# Side-chain recognition between a nanobody and a VapC family toxin

An arginine projects from a helix of the target, with an isoleucine next to it and a phenylalanine one turn along. Its charged tip and long aliphatic stem offer a binder both polar and nonpolar chemistry. The target is a type II toxin-antitoxin system VapC family toxin from Euryarchaeota, and the binder is a 126-residue nanobody.

Target sequence: MTSENLRIMDANVIIYALIEQNRPNLNSKTVNLKKNSRKIVKRVTEGEKVHITTTQISEAANILEKLTEQDISIRIQRFLLEHPSFRIIETTVQDMKDAHRVVETYKDNKIGLNDAIAYVTMQKLNCKEIYTFDKHFDIFQDVVRIEN

Starting nanobody: QVQLVESGGGLVQPGGSLRLSCAASGFTFDSDNPNLVGWFRQAPGQGLEAVAAIILLFGLTYYADSVKGRFTISRDNSKNTLYLQMNSLRAEDTAVYYCAAQDRIYSLSAGSFDYWGQGTLVTVSS

Modelled complex:
């Protein structure tokens, strides 16, 4: 059975929608980061289906626990695990090995392991589009970043 | 400026019901900050207790264990109003109830909330 053509959601969309503050005053585009992340989350809560990996859920939960408190992180964990808009993709040992090779291949671009896991997952699902503000994904010619 | 005005408090018998309202101005529930709105209460001689809250963007609700199954938080975006439906009221629910909001989600503690209503008294007594 082939996967639906759904976008994958990066953990940073959840994080920026909730707790992004004191952003650097770099330019007008950066002022809109919280606004754009909240637009994406609103569409998802209203019914847009998206993929999310188990490693992205863990990343979001851990960061929120540090930046807010455990009770808030627990509530977001429940949302990510239970809301019908999320198609959760289990990260396997093979995915981790494949992602490690991506990190080695692109070491000069400083791709993180969790970003590489997302990329490997996109390849497995034939998924072209990712909700993320992380420009590291621009090194992948077969990936389109969606920021709004 | 964000303003919150509670109403709907009063005297009610145990087992009864009451609905509190919190009229908001200075933002809208469907498009603007704050991220988190909710209800706190303070019983005589006690500190503030978080009763219920909504993370507006996600529609996620929180309830204190003591009120789960009896209280329901909700909102009406067309009236820009937050509600607390309180059913099966008990004497220990007697308190001043406050509507509160924060622009960003930092914690559920009272100290994290920037905007507060004046409070409305709920008395549950025979």
């Amino acid at each position: 059975m082939t996967s639906e053509n759904l976008r994958i959601m990066d953990a940073n969309v959840i994080i920026y929608a909730l707790i992004e503050q004191n952003r650097p005053n770099l330019n007008s585009k950066t002022v809109n980061l919280k606004k754009n992340s909240r637009k994406i989350v609103k569409r998802v809560t209203e019914g847009e289906k998206v993929h999310i990996t188990t490693t992205q859920i863990s990343e979001a939960a851990n960061i929120l626990e540090k930046l807010t408190e455990q009770d808030i992180s627990i509530r977001i964990q429940r949302f990510l695990l239970e809301h019908p808009s999320f198609r959760i993709i289990e990260t396997t040992v093979q995915d981790m090995k494949d992602a490690h090779r991506v990190v080695e291949t692109y070491k000069d671009n400083k791709i993180g392991l969790n970003d590489a896991i997302a990329y490997v997952t996109m390849q497995k699902l034939n998924c072209k589009e990712i909700y993320t503000f992380d420009k590291h994904f621009d090194i992948f010619q077969d990936v389109v970043r969606i920021e709004n | 400026q964000v303003q919150l005005v509670e109403s709907g408090g009063g005297l009610v018998q145990p087992g009864g019901s009451l609905r509190l309202s919190c009229a908001a101005s200075g933002f809208t529930f469907d498009s603007d900050n704050p991220n988190l709105v909710g209800w706190f209460r303070q019983a005589p001689g006690q500190g503030l207790e978080a009763v219920a809250a909504i993370i507006l963007l996600f529609g996620l609700t929180y309830y204190a264990d003591s009120v789960k199954g009896r209280f329901t938080i909700s909102r009406d975006n067309s009236k820009n109003t937050l509600y607390l439906q309180m059913n099966s009221l008990r004497a220990e629910d007697t308190a001043v109830y406050y509507c509160a909001a924060q622009d960003r989600i930092y914690s559920l503690s009272a100290g994290s909330f920037d905007y507060w209503g004046q409070g409305t008294l709920v008395t549950v007594s025979s």

All structures and effects on binding described here are computed, not measured. Residues are numbered sequentially along each chain, without an antibody numbering scheme.

In the starting model, the binder's CDR2 residues L57, F58 and L60 cover a largely hydrophobic target surface that includes L18, V41, I76 and F79. CDR1 reaches target R38, and CDR3 lies against target L18, E69 and I72. Each variant is built on the template, meaning the best design so far.

## I55V

Once I55V is in the sequence, affinity is predicted to be lower. In CDR2, I55 only grazes target L18. Valine keeps the branched shape but is one carbon shorter, so it may leave a gap or support the loop less well. The variant cannot be placed reliably on the target, which leaves that explanation untested. I55 stays.

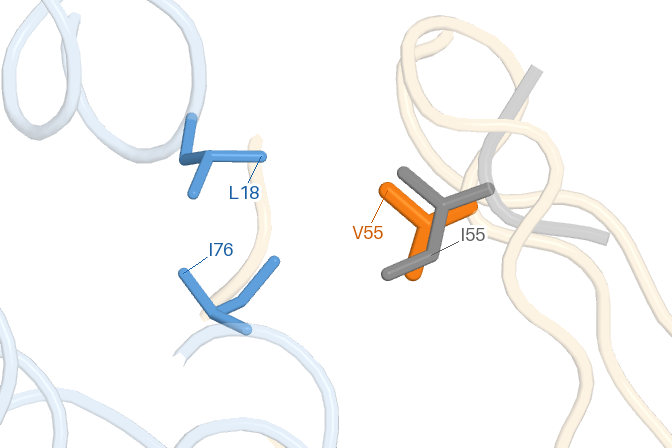
I55V is shown near target L18 and I76, with the old side chain gray, the new one orange and target residues blue. Throughout, dashed lines are the polar contacts of just the one model drawn; the text follows the consensus of the predictions, so the two can differ.

## L60K+L108D

Predicted binding with L60K+L108D worsens. In the template, L60 of CDR2 rests on target I76 and F79, while L108 of CDR3 hydrogen-bonds through its backbone to target E69. The variant yields no dependable bound structure. Lysine would bring charge to a hydrophobic patch, and aspartate would sit near an acidic residue. Either could be costly, and neither is kept.

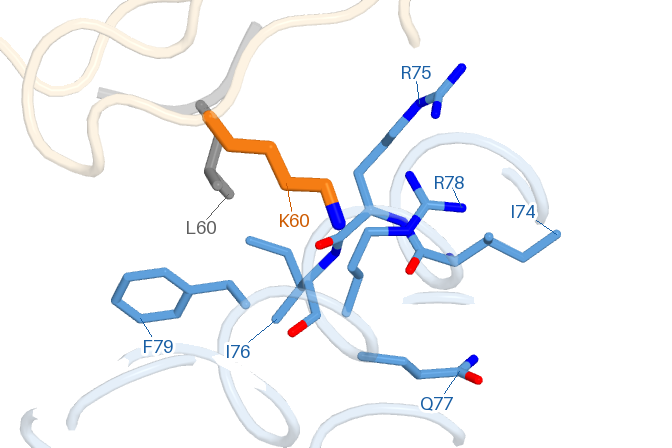
L60K is laid onto the earlier design's pose, beside target residues I74 through F79.

## S107N

Judged against the template, S107N confers essentially no change in predicted binding. Serine and asparagine, both small and polar, lie against target E69 from this CDR3 position. Binder Y106 gains a main-chain hydrogen bond with E69, and framework K68 no longer sits near the like charge of target R75. These shifts bring no evident advantage, and S107 remains.

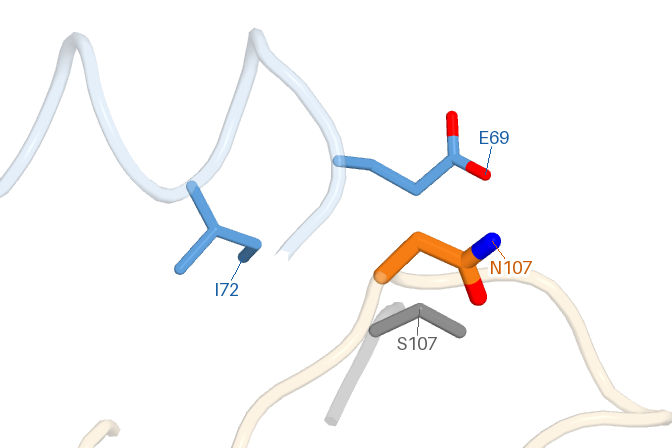
S107N is shown with target E69 and I72.

## L108Y

Compared with the template, L108Y is predicted to bind far more strongly. Leucine's contact at this CDR3 position is a backbone hydrogen bond to target E69, whereas tyrosine lies against target D71, I72 and R75. Its broad ring plausibly covers the isoleucine and the arginine stem, while its hydroxyl suits the charged surroundings.

Nearby, binder Y106 gains contact with target T68 and a main-chain hydrogen bond with E69, and binder K68 is no longer close to R75. The last two changes also accompany S107N without benefit, which points to the new packing as the likelier cause. This variant becomes the template.

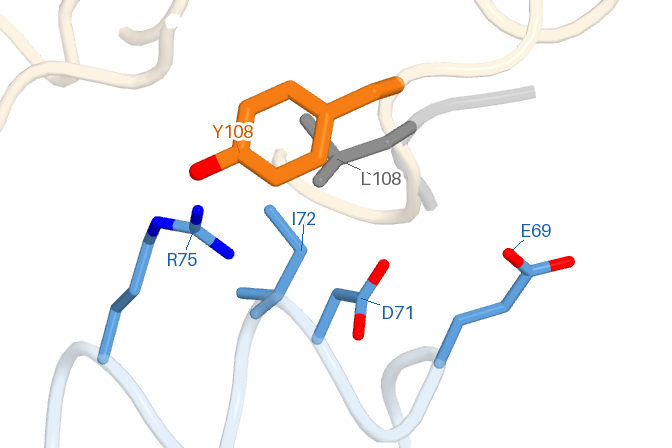
L108Y is shown with target E69, D71, I72 and R75.

## F58M

According to the prediction, F58M makes the binder no better or worse at holding the target. In CDR2, F58 contacts target L18, V41 and F79. Methionine keeps L18 and F79 and exchanges V41 for I76, suggesting that a flexible nonpolar chain can stand in for the ring. Binder N35 also loses its hydrogen bond to target R38. The template is unchanged.

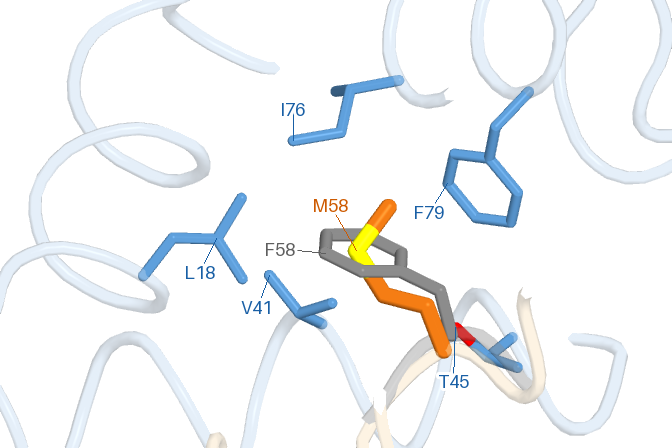
F58M is shown among target L18, V41, T45, I76 and F79.

## S31D

If the binder undergoes S31D, its complex is expected to form about as readily. S31 in CDR1 hydrogen-bonds through its backbone to target R38, while aspartate makes only glancing contact there. Opposite charges might attract, but no salt bridge appears. S31 is retained.

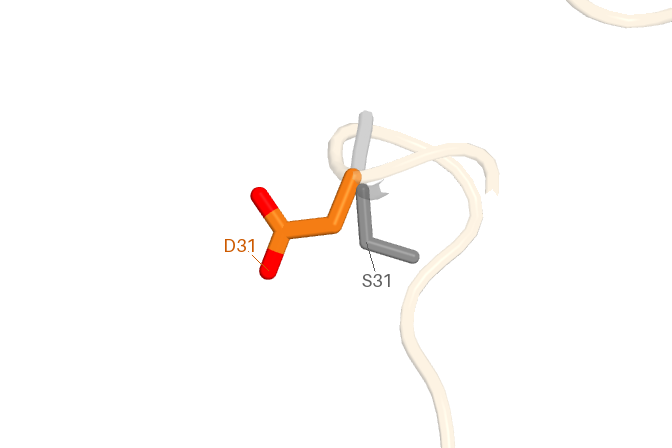
S31D is shown with no target residue close enough to be drawn.

## T61Y

With T61Y in the sequence, predicted affinity is about the same. T61 in CDR2 scarcely reaches target R75, and the tyrosine variant makes a backbone hydrogen bond to it. Such a bond does not require an aromatic ring, so the larger side chain may have little to contribute. The template keeps threonine.

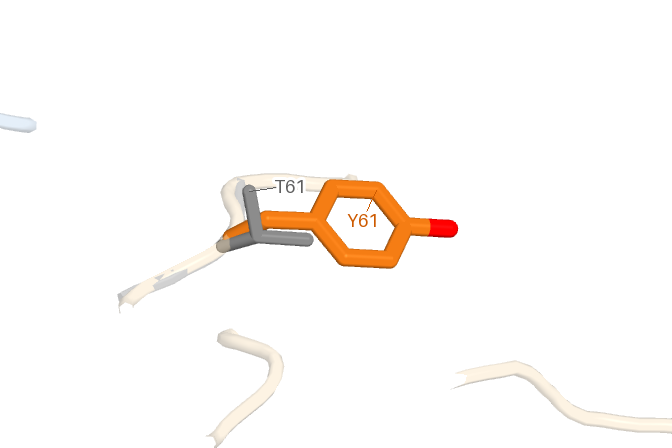
T61Y is shown without target residues, none being within drawing distance.

## L60I

Modelled binding improves with L60I. Leucine at this CDR2 position contacts target I76 and F79, and isoleucine keeps both while also reaching R75. The two residues are equal in size, but isoleucine branches closer to the backbone, a shape that may fit this helix face better. A new hydrogen bond from binder N33 to target Q21 could also contribute. L60I joins L108Y in the template.

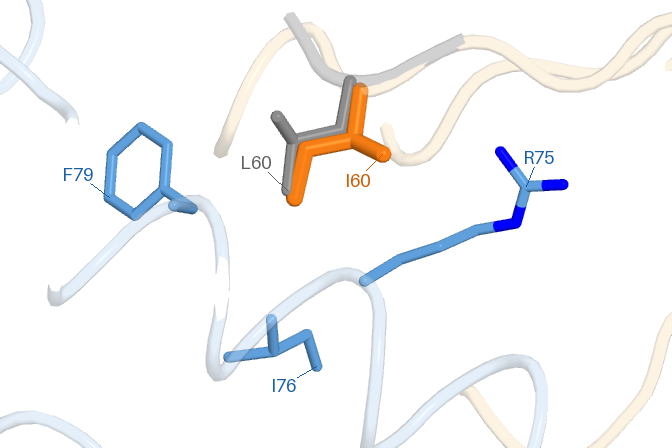
L60I is shown with target R75, I76 and F79.

## Y115F

Judged against the template, Y115F leaves predicted binding much as it is. At the end of CDR3, either ring merely brushes target N22, so the hydroxyl appears dispensable. A salt bridge forms elsewhere, between binder D30 and target K42, without a discernible benefit. Y115 stays.

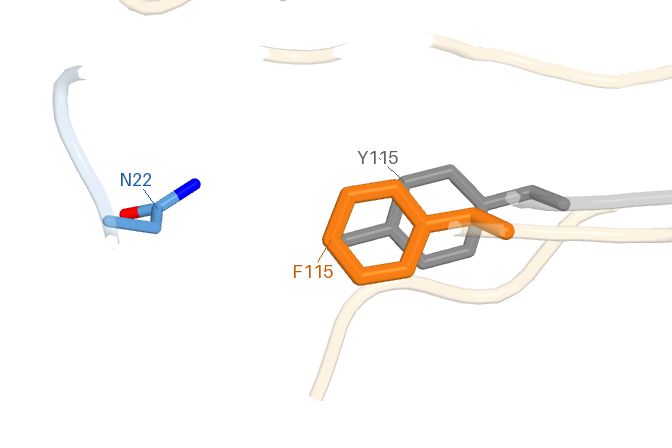
Y115F is shown beside target N22.

## N35Q+F58M

Relative to the template, N35Q+F58M gives stronger computed binding. In CDR1, N35 hydrogen-bonds to target R38. Glutamine, longer by a methylene, keeps that bond and adds others to target K34 and the backbone of L18. In CDR2, M58 retains the phenylalanine's contacts with target L18, V41 and F79 but gives up I76.

Neighboring contacts shift too. Binder S31 gains a backbone hydrogen bond to R38, and binder D32 settles against K34 and R38. Binder N33 releases target Q21, and binder R104 loses its bond to the backbone of target L67.

Because F58M alone is neutral, the reach of glutamine is an attractive explanation. That comparison uses an earlier template, however, so a joint effect remains possible. Both substitutions are carried forward.

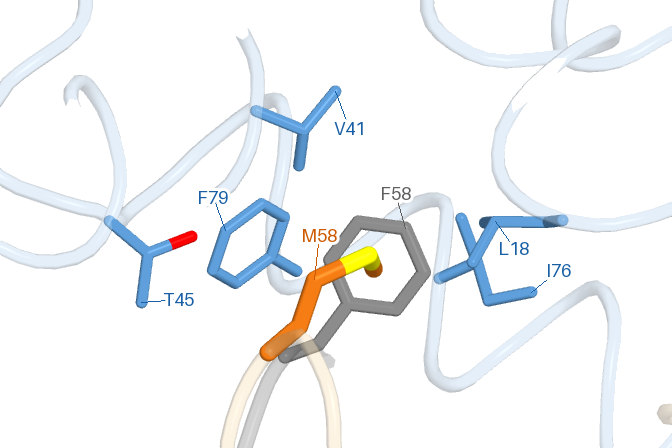
F58M, from the N35Q+F58M variant, is shown with target L18, V41, T45, I76 and F79.

## Y106T+A110S

According to the prediction, Y106T+A110S makes the binder far worse at holding the target. In CDR3, Y106 lies along target T68 and E69 and pairs its backbone with that of E69. The smaller threonine loses this bond and only skims T68, E69 and I72. Position 110 has no consistent target contact as either alanine or serine.

Binder Y108 gains a backbone bond to E69, while binder D32 leaves target K34. Removal of the ring is the likelier source of harm, although an indirect effect of A110S cannot be excluded. Neither substitution is kept.

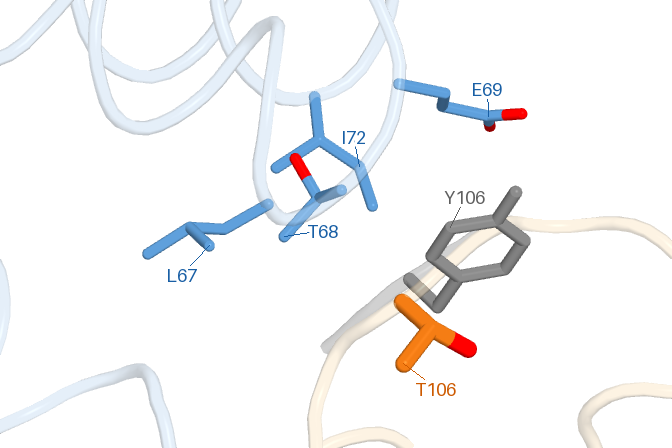
Y106T is shown with target L67, T68, E69 and I72.

## Y62D

If the binder undergoes Y62D, the complex is predicted to form less readily. Y62 in CDR2 leans on target R75. Aspartate maintains contact and adds a salt bridge, while binder D32 loses its packing against target R38. An aromatic face may serve R75 better than a countercharge does, since charged groups must shed water to pair. Tyrosine remains.

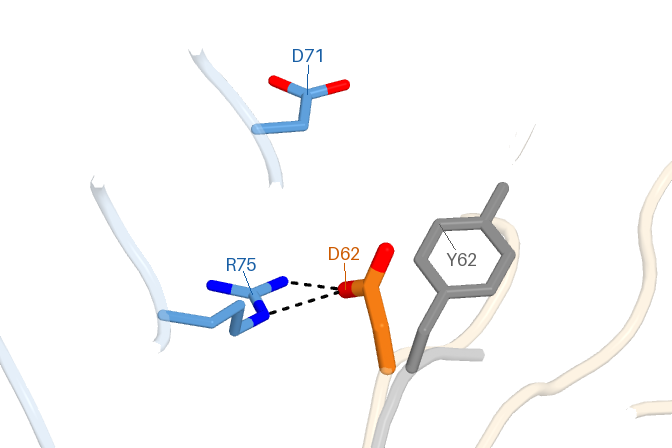
Y62D is shown with target D71 and R75.

## T61D

Once T61D is introduced, expected affinity is essentially unchanged. In the current template, T61 of CDR2 has a backbone hydrogen bond to target R75. Aspartate hardly touches that arginine, and binder D32 loses contact with target K34. Together with T61Y, this suggests that side-chain identity matters little here. T61 is kept.

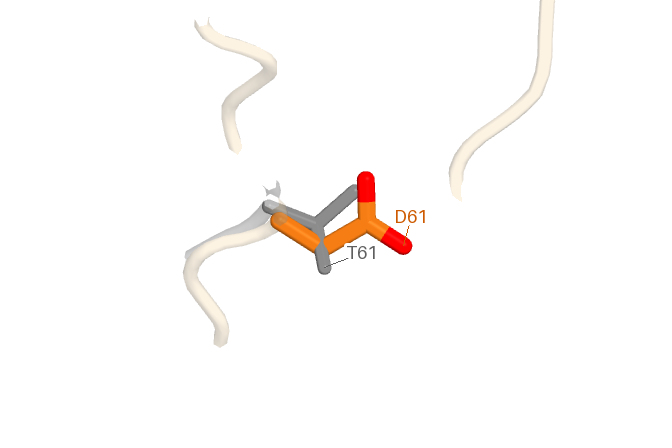
T61D is shown with no target residue near enough to appear.

## Y62I+Y106F

Computed binding worsens with Y62I+Y106F. In CDR2, isoleucine still contacts target R75, as tyrosine does. In CDR3, phenylalanine preserves the contacts with target T68 and E69, including the main-chain bond. Elsewhere, binder Y108 loses target I72 and R75, binder D32 loses target K34, and binder S107 gains a hydrogen bond to E69.

The Y62 ring may help position R75 against Y108, and a need for that ring would also fit Y62D. The paired substitutions cannot be separated, however, and the template takes neither.

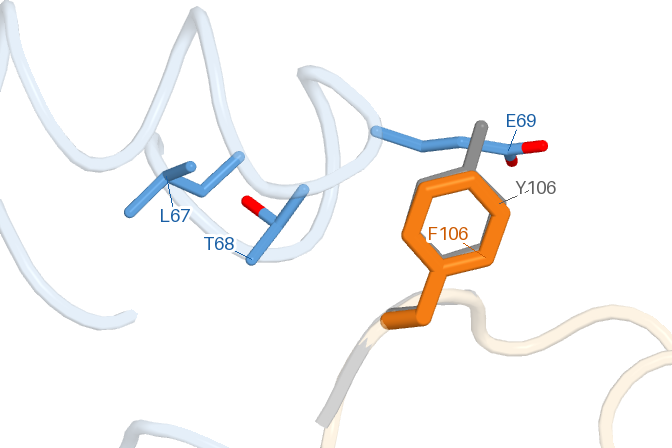
Y106F is shown with target L67, T68 and E69.

## I105H

Judged against the template, I105H confers greatly diminished predicted binding. I105 in CDR3 spans target L18 and I72, whereas the more polar histidine contacts target E20 and hydrogen-bonds to it. Binder Y106 takes over L18 and I72, and binder Y108 gains a hydrogen bond to target R75.

In CDR1, S31 loses its backbone bond to target R38, and D32 loses both its salt bridge to R38 and its contact with target K34. Isoleucine thus appears to provide a hydrophobic anchor that the new polar bonds cannot replace, and it is retained.

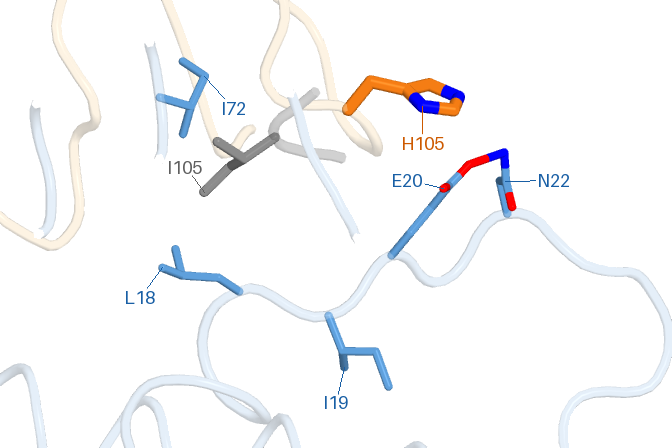
I105H is shown with target L18, I19, E20, N22 and I72.

## The resulting design

The best design of the series carries N35Q+F58M+L60I+L108Y. Its interface is modelled with confidence, and its predicted binding is far better than that of the start.

Final nanobody: QVQLVESGGGLVQPGGSLRLSCAASGFTFDSDNPQLVGWFRQAPGQGLEAVAAIILLMGITYYADSVKGRFTISRDNSKNTLYLQMNSLRAEDTAVYYCAAQDRIYSYSAGSFDYWGQGTLVTVSS

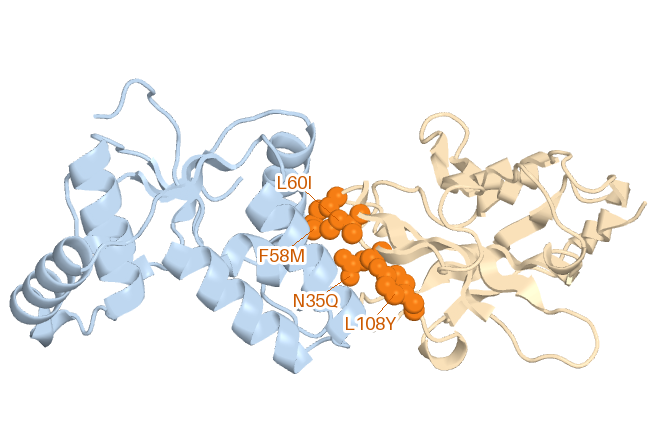
The whole final complex is shown with the target pale blue, the binder pale orange and side chains that differ from the start as orange spheres.

## What the target asks of a binder

The predictions favor nonpolar side chains over target L18, V41, I72, I76 and F79. The binder supplies isoleucines at 55, 60 and 105, leucine at 57, and methionine at 58, where phenylalanine performs similarly in the one direct comparison.

Around this center, they favor tyrosines: binder Y108 against target D71, I72 and R75, Y62 against R75, and Y106 along T68 and E69. The basic target residues K34 and R38 are met by polar CDR1 residues, namely Q35, D32 and the backbone of S31.

The substitutions tried at binder positions 31, 61, 107 and 115 make little difference. The predictions disfavor shortening I55, placing histidine at 105 and trading the Y62 ring for a charge. Paired substitutions also caution, less specifically, against charges at 60 and 108 and a small residue at 106. On this surface, an added hydrogen bond or salt bridge is not expected to repay the loss of well-fitted nonpolar contact.